# Fitting a nanobody to a nuclear transport factor 2 family protein

The site on this nuclear transport factor 2 family protein from Gammaproteobacteria posed a problem of mixed chemistry. It combined tyrosine rings, an exposed loop and a helical surface bearing both acidic and basic side chains. A binder had to cover greasy patches without stranding polar groups away from water.

Target sequence: MNDSKKLEHFLHVQVEHWNKGDKEGFLGCYRDIAENGLDIEYVGYPKADPWVTLNAMWDQEREKIRIDILAAIVSGNEAACHHRNNRTTGEPATHTIELYKFENGHLSARYFIGR

Starting nanobody (VHH), 125 residues: QVQLVETGGGLVQAGGSLRLSCAASGRTSGINITAWFRQAPGTEREFVALIIFGFLPFYADSVKGRFVISRDNDKNMAYLQMNSLKSEDTAIYYCGASSRPLREDGSYEDNMDYWGQGTQVTVSS

Modelled complex:
Amino acid sequence: MNDSKKLEHFLHVQVEHWNKGDKEGFLGCYRDIAENGLDIEYVGYPKADPWVTLNAMWDQEREKIRIDILAAIVSGNEAACHHRNNRTTGEPATHTIELYKFENGHLSARYFIGR
Amino acid sequence: QVQLVETGGGLVQAGGSLRLSCAASGRTSGINITAWFRQAPGTEREFVALIIFGFLPFYADSVKGRFVISRDNDKNMAYLQMNSLKSEDTAIYYCGASSRPLREDGSYEDNMDYWGQGTQVTVSS
């Protein structure tokens, strides 16, 4: 499977595991694609260890958020996604734009958080 | 406008624990960062801990492993659990909040748009 197909698969499967409440499946998607490294950045905020970030994201937000993929566009080894994060509390949904690069087993993710 | 009110300060013996609370009210929807700072007499206010988006924490080296920051976004509450307290933790503790991204050259204090009035923590030997 080439990098473009691996990236496209990852983009959908990670959200599937999130919505199912399958933490090991969610983290597993990242382990499988990011064999040679993972970077995660909330744009405009300091970086933390990516695995600490993913675990904190899951532990604090998973029960509160169900994700709709409104757009996912893959071009070569890069992708752009638009997620609507529906809140289980009935509050207005939040939106993120996520940019991905995947090359030689290294995945970089940059998240733009909307209000 | 956002208003921040700290509670939970007090007198505690060295080695003890204390939990501070920060209640936010007003137009809080744009707040992405909540933080705690402290100031001892005759010193500059120093960073203690911050939490981004309610889940991503960062700590000053002097408190790492002893203090835990958390946030309940539904209640607009932030907390600082302080364990294994030392006399050097004695200070006025301030809650801060920001809707702006953090600066790369990074005085976290300068990033805060809103401040509480502070709560005194005194650690006795």

Numbering runs sequentially along each chain rather than by an antibody scheme. All structures and binding outcomes here were computed, and none was measured. A script chose the substitutions, and each step was built on and compared with the best design so far, called the working design.

## Step 1: F58T

Binding with F58T was predicted to worsen. The binder's F58, in CDR2, had rested against the target's loop residues P46, K47 and A48. Threonine gave no reliable pose, perhaps because it was too short to cover that stretch. F58 stayed.

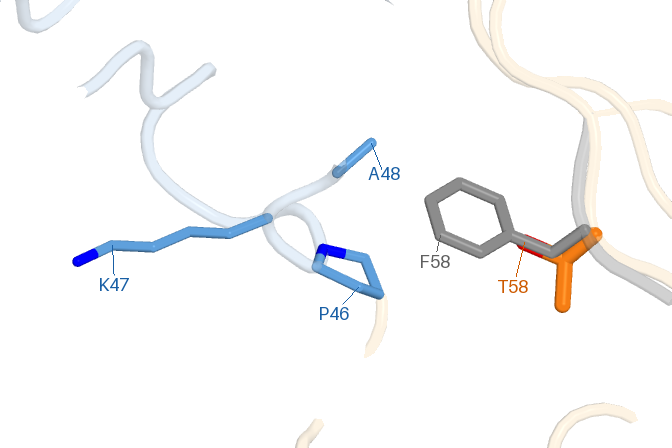
F58T beside target P46, K47 and A48, with the old side chain gray, the new one orange and target residues blue. Here and below, any dashes link polar atoms that lie close in one sampled model; some don't hold up in repeat predictions, and the text doesn't count them.

## Step 2: F58R

The binder with F58R was a weaker predicted hit than the working design. Again, no dependable complex emerged. Arginine had length, but it lacked the phenyl ring and would have brought positive charge near target K47. It was discarded.

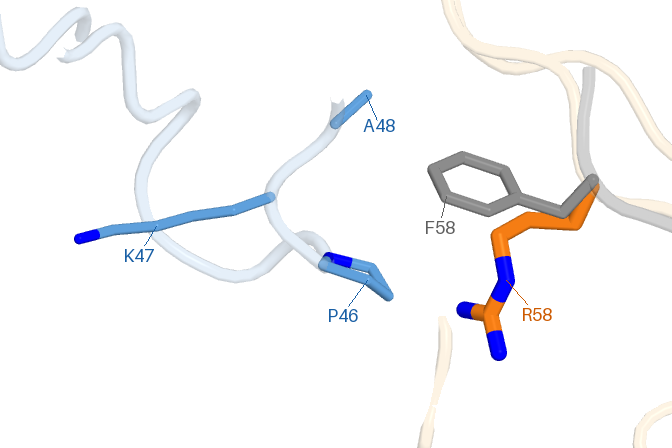
F58R with target P46, K47 and A48.

## Step 3: I33V

With I33V installed, the binder was predicted to be superior. This CDR1 position lay against target Y45 both before and after, so the contacts did not explain the gain. Valine, one carbon smaller, may simply have fitted beside the ring more easily. V33 entered the working design.

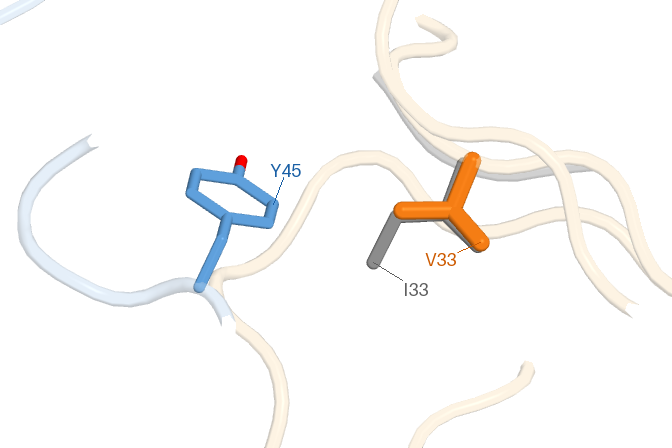
I33V next to target Y45.

## Step 4: R103D

Predicted binding held about level with R103D. Neither arginine nor aspartate at this CDR3 position made a steady contact with the target, which may be why reversing the charge mattered so little. The substitution was not kept.

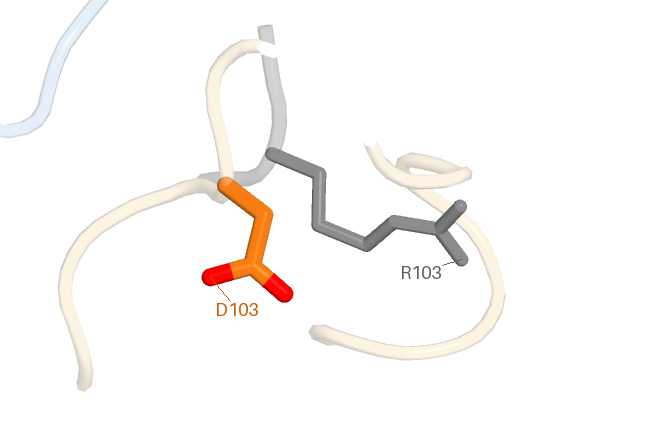
R103D, with no target residue close enough to draw.

## Step 5: D105G

The D105G binder was a comparable hit to the working design in the predictions. This CDR3 position had no lasting contact with the target in either form, so removing its carboxylate apparently cost little. D105 remained.

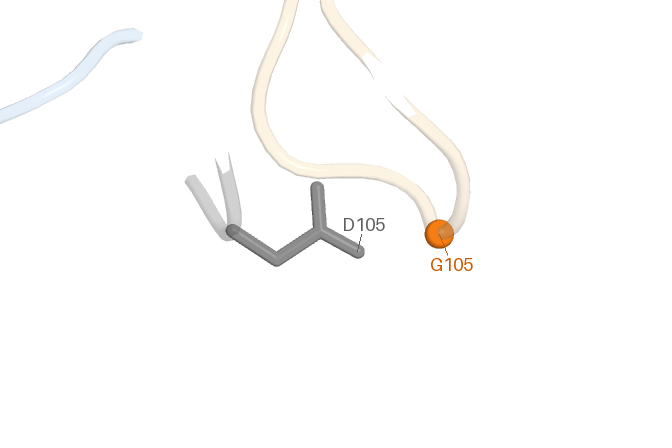
D105G, with the old binder laid onto the new pose and no target residue near enough to show.

## Step 6: F55E

With F55E installed, the binder was predicted to be far inferior. F55 in CDR2 had nestled between the target's strand residue Y42 and helical residues A56, M57, Q60 and E61. Glutamate yielded no trustworthy pose. It would probably have buried a charge on a largely nonpolar surface, next to the like charge of E61. F55 was retained.

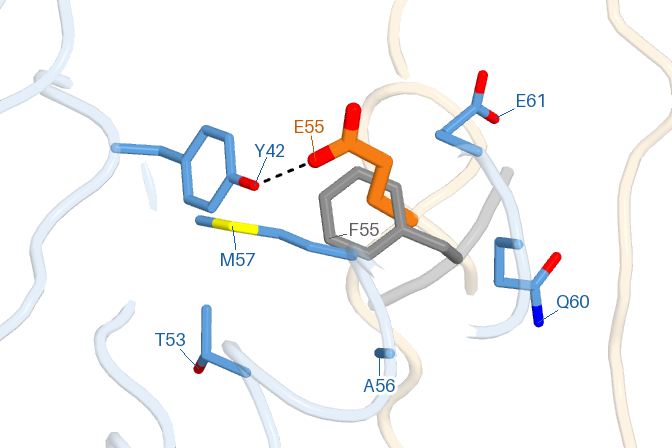
F55E among target Y42, T53, A56, M57, Q60 and E61.

## Step 7: I52V, R103D and N111L

Binding with I52V, R103D and N111L together was predicted to improve. In CDR2, V52 kept isoleucine's contact with target Y45. In CDR3, position 111 stayed clear of the target, while D103 now met target G44 and formed a backbone-to-backbone hydrogen bond with it.

That bond did not use the aspartate side chain, and R103D alone had changed little, so the gain could not be assigned to any one substitution. All three were carried forward.

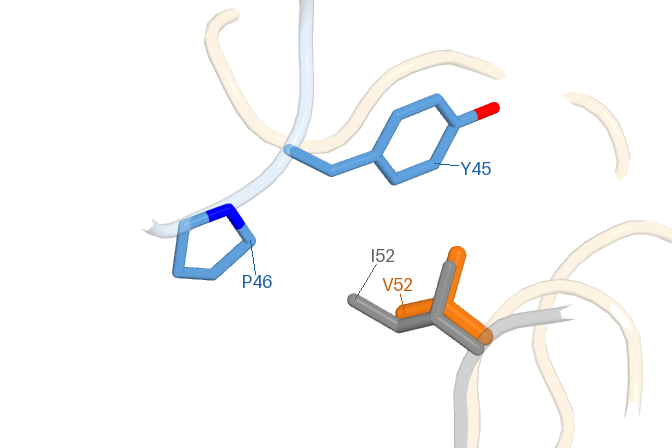
I52V beside target Y45 and P46.

## Step 8: G54S

The binder with G54S was a stronger predicted hit than the working design. Glycine at this CDR2 position had made no steady contact, whereas serine formed a hydrogen bond to target E61. A small, neutral hydroxyl is a natural partner for a carboxylate. The binder's framework residue D74 also gained a salt bridge to target K64, suggesting a better seat along the helix. S54 was adopted.

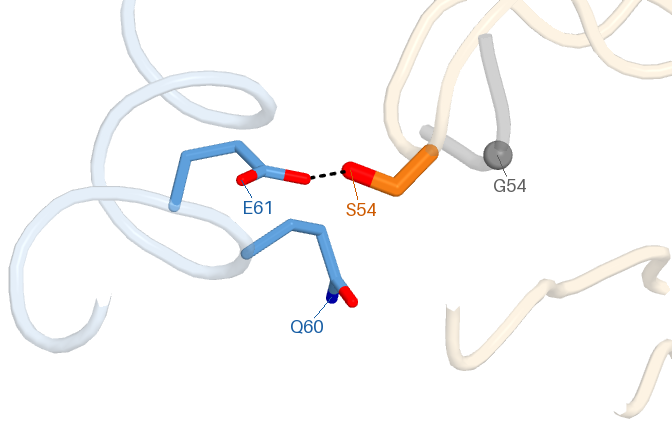
G54S with target Q60 and E61.

## Step 9: V33P, R100W and D103G

With V33P, R100W and D103G installed, the binder was expected to be much poorer. V33 had leaned on target Y45, R100 in CDR3 had grazed it, and D103 had bonded to the backbone of G44. The variant had no convincing pose. Proline's constraint, tryptophan's bulk or glycine's flexibility could each have disturbed the binder's loops, and all three were dropped.

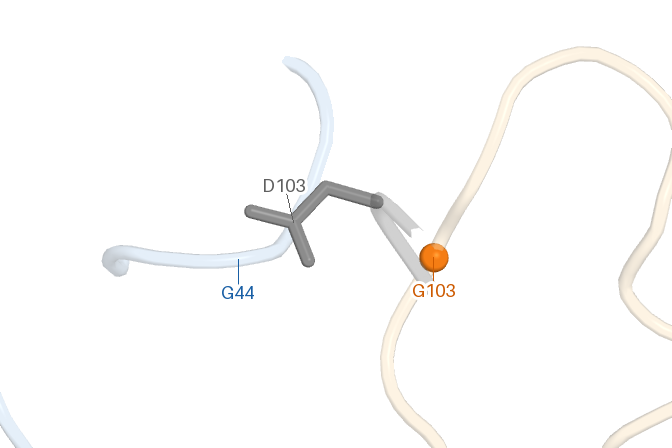
D103G near target G44.

## Step 10: F53P, S54Q and Y108W

Predicted binding fell sharply with F53P, S54Q and Y108W. F53 in CDR2 had contacted target Y42, Y45 and I113, S54 had bonded to E61, and Y108 in CDR3 had only brushed P46. No reliable arrangement was found. Losing the F53 ring was a plausible cause, but its effect could not be separated from the others. The working design stood.

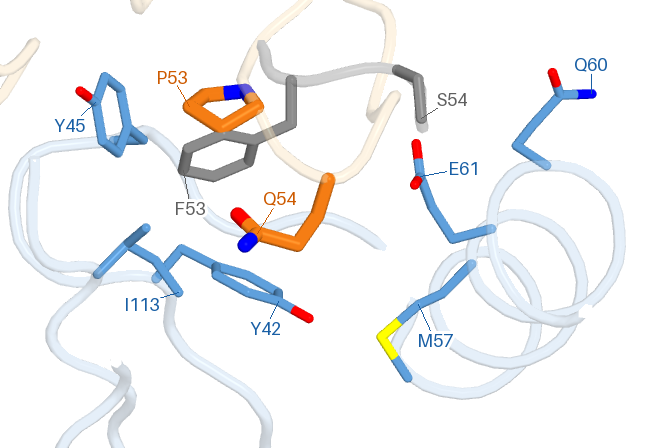
S54Q and F53P laid onto the earlier design's pose, with target Y42, Y45, M57, Q60, E61 and I113.

## Step 11: L56F

The L56F binder was a far weaker predicted hit than the working design. L56 in CDR2 had only lightly touched target Y42, A48 and T53, yet phenylalanine left the complex without a dependable pose. Light contact need not mean spare room, and the larger, rigid ring probably did not fit. Leucine stayed.

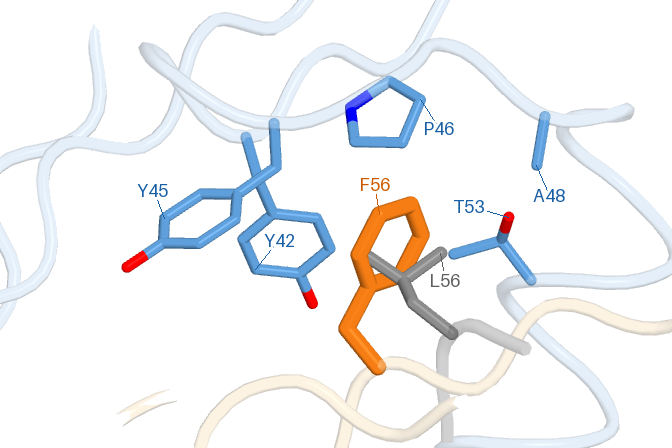
L56F amid target Y42, Y45, P46, A48 and T53.

## Step 12: S98T

With S98T installed, the binder was predicted to be a better one. Neither residue at this CDR3 position touched the target steadily, so the contacts offered no explanation. Threonine's extra methyl might have helped support the loop from within. T98 joined the working design.

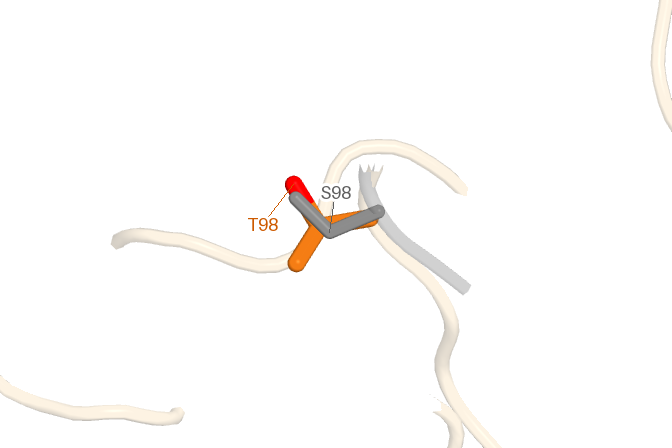
S98T, with no target residue within drawing range.

## Step 13: S54G

Binding with the reversion S54G was predicted to worsen. The hydrogen bond to target E61 disappeared, and glycine merely skimmed Q60. The binder also lost F55's contact with target T53, along with D72's salt bridge and D74's packing against target K64. This agreed with step 8 and suggested that serine helped position its neighbours. S54 was kept.

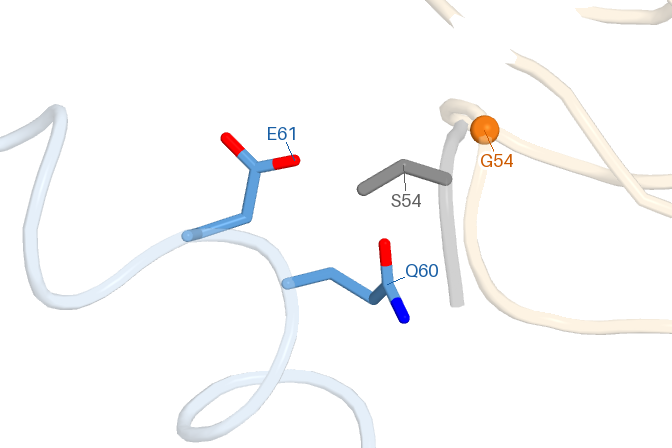
S54G beside target Q60 and E61.

## Step 14: N32K, F53N and R100V

The binder with N32K, F53N and R100V was a much weaker hit in the predictions. N32 in CDR1 had hydrogen-bonded to target Y45, F53 had sat against Y42, Y45 and I113, and R100 had been at the fringe of Y45. No credible pose remained. All three substitutions altered the surroundings of one tyrosine, so none could be singled out, and none was kept.

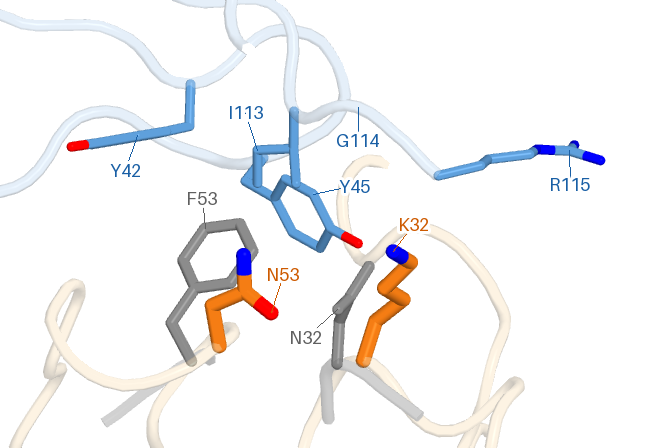
F53N and N32K with target Y42, Y45, I113, G114 and R115.

## Step 15: V52Q

With V52Q installed, the binder was predicted to be markedly inferior. Valine, like isoleucine before it, had presented a branched hydrocarbon to target Y45. Glutamine produced no reliable complex, possibly because its longer, polar side chain suited that nonpolar contact poorly. V52 remained.

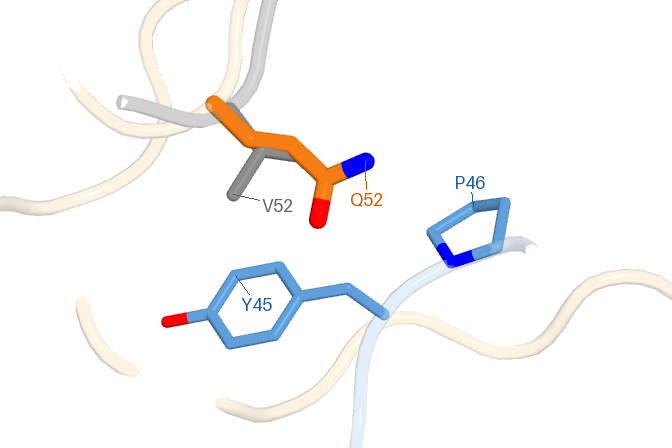
V52Q near target Y45 and P46.

## Step 16: L102Q

Binding with L102Q was predicted to deteriorate greatly. L102 in CDR3 had lain against target Y45 and P46 while its backbone bonded to that of G44. Glutamine scarcely reached G44. The neighbouring D103 backbone bond vanished too, as did the packing of binder F55 on target T53 and of binder D74 on target K64.

Glutamine has the same backbone groups as leucine, so the leucine side chain had probably held the loop where those bonds could form. L102 stayed.

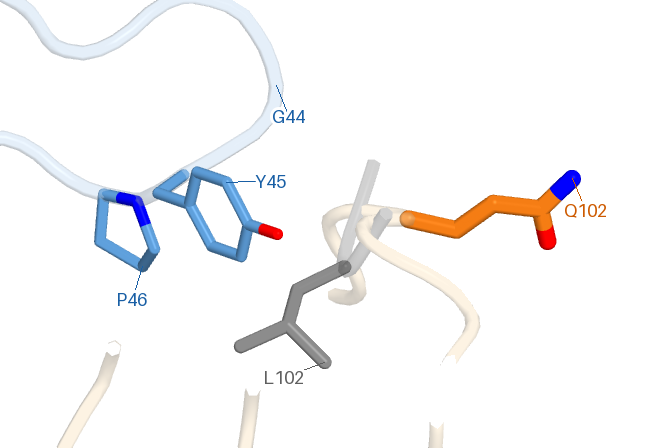
L102Q with target G44, Y45 and P46.

## Step 17: F58L

The F58L binder was a weaker predicted hit than the working design. Leucine kept the contact with target P46 but gave up K47 and A48, and the binder lost the same T53 and K64 contacts as in step 13. Threonine, arginine and leucine had now all fallen short, suggesting that the breadth of the ring mattered beyond hydrophobicity alone. F58 was retained.

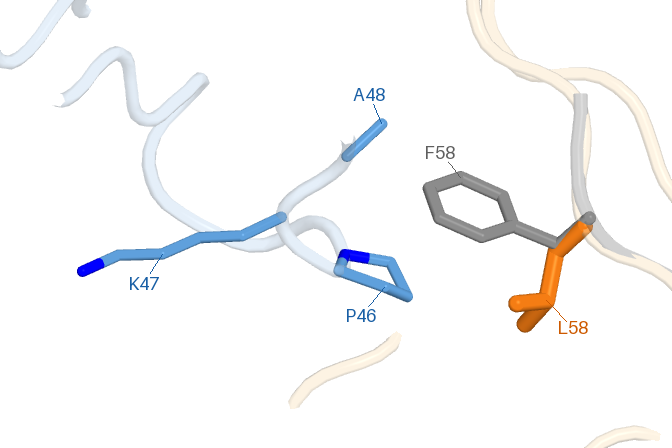
F58L alongside target P46, K47 and A48.

## Step 18: S54D

With S54D installed, the binder was expected to be far poorer. Serine's hydrogen bond to target E61 gave way to no steady contact, and the same T53 and K64 contacts were lost again. Glycine had only removed the donor, whereas aspartate also put a negative charge near E61, which may explain its larger penalty. Serine remained.

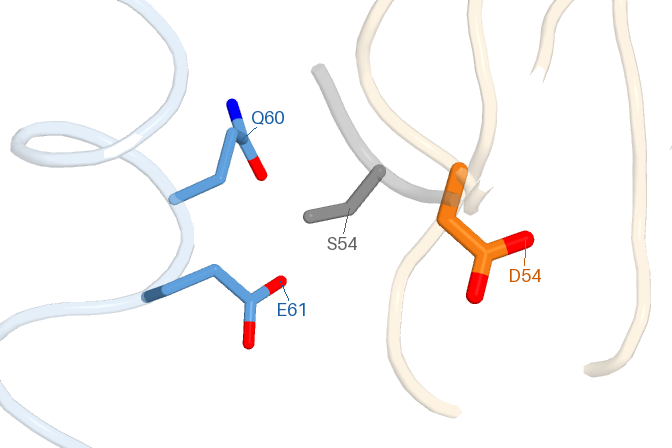
S54D with target Q60 and E61.

## Step 19: N32F, L56F and R100V

Predicted binding dropped steeply with N32F, L56F and R100V. N32 had bonded to target Y45, L56 had by now settled against Y42 and T53, and R100 had just grazed Y45. The variant had no dependable pose. L56F alone had been very costly in step 11 and may have sufficed here, leaving the other two effects unknown. The set was discarded.

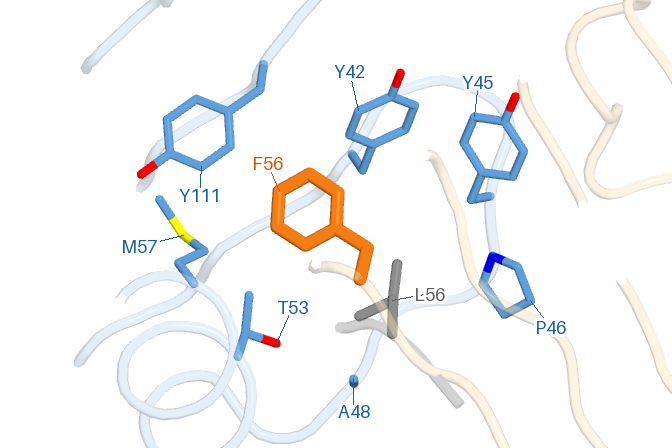
L56F with target Y42, Y45, P46, A48, T53, M57 and Y111.

## The final design

The best design overall was the one reached in step 12, carrying I33V, I52V, G54S, S98T, R103D and N111L. Its interface was modelled with confidence, and it was predicted to bind far better than the starting nanobody.

Final sequence: QVQLVETGGGLVQAGGSLRLSCAASGRTSGINVTAWFRQAPGTEREFVALIVFSFLPFYADSVKGRFVISRDNDKNMAYLQMNSLKSEDTAIYYCGATSRPLDEDGSYEDLMDYWGQGTQVTVSS

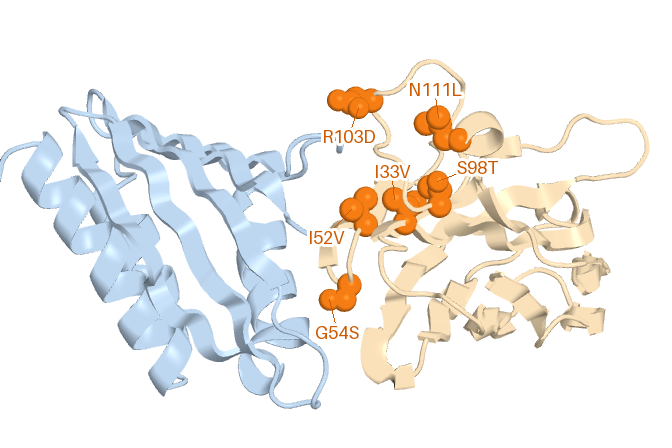
The whole final complex, with the target pale blue, the binder pale orange and side chains that differ from the start as orange spheres.

## What this target wants from a binder

The predictions favored a close, mostly nonpolar fit around target Y42 and the loop from G44 to A48. Target Y45 was surrounded by the binder's compact V33 and V52, aromatic F53 and hydrogen-bonding N32, although N32 and F53 were never changed alone. The binder's F55 covered Y42 and the adjoining helix, with leucine preferred to phenylalanine at 56, and the F58 ring spanned target P46 to A48. In CDR3, L102 supplied hydrophobic packing and, with D103, backbone bonds to target G44.

On the charged part of the helix, the models favored a small neutral donor at binder position 54 for target E61. Framework D72 and D74 paired with target K64, though neither was varied. Threonine was preferred at 98 despite making no steady contact.

The predictions argued against acids at binder positions 54 and 55, glutamine at 52 or 102, extra bulk at 56, and trading the ring at 58 for a smaller or charged side chain.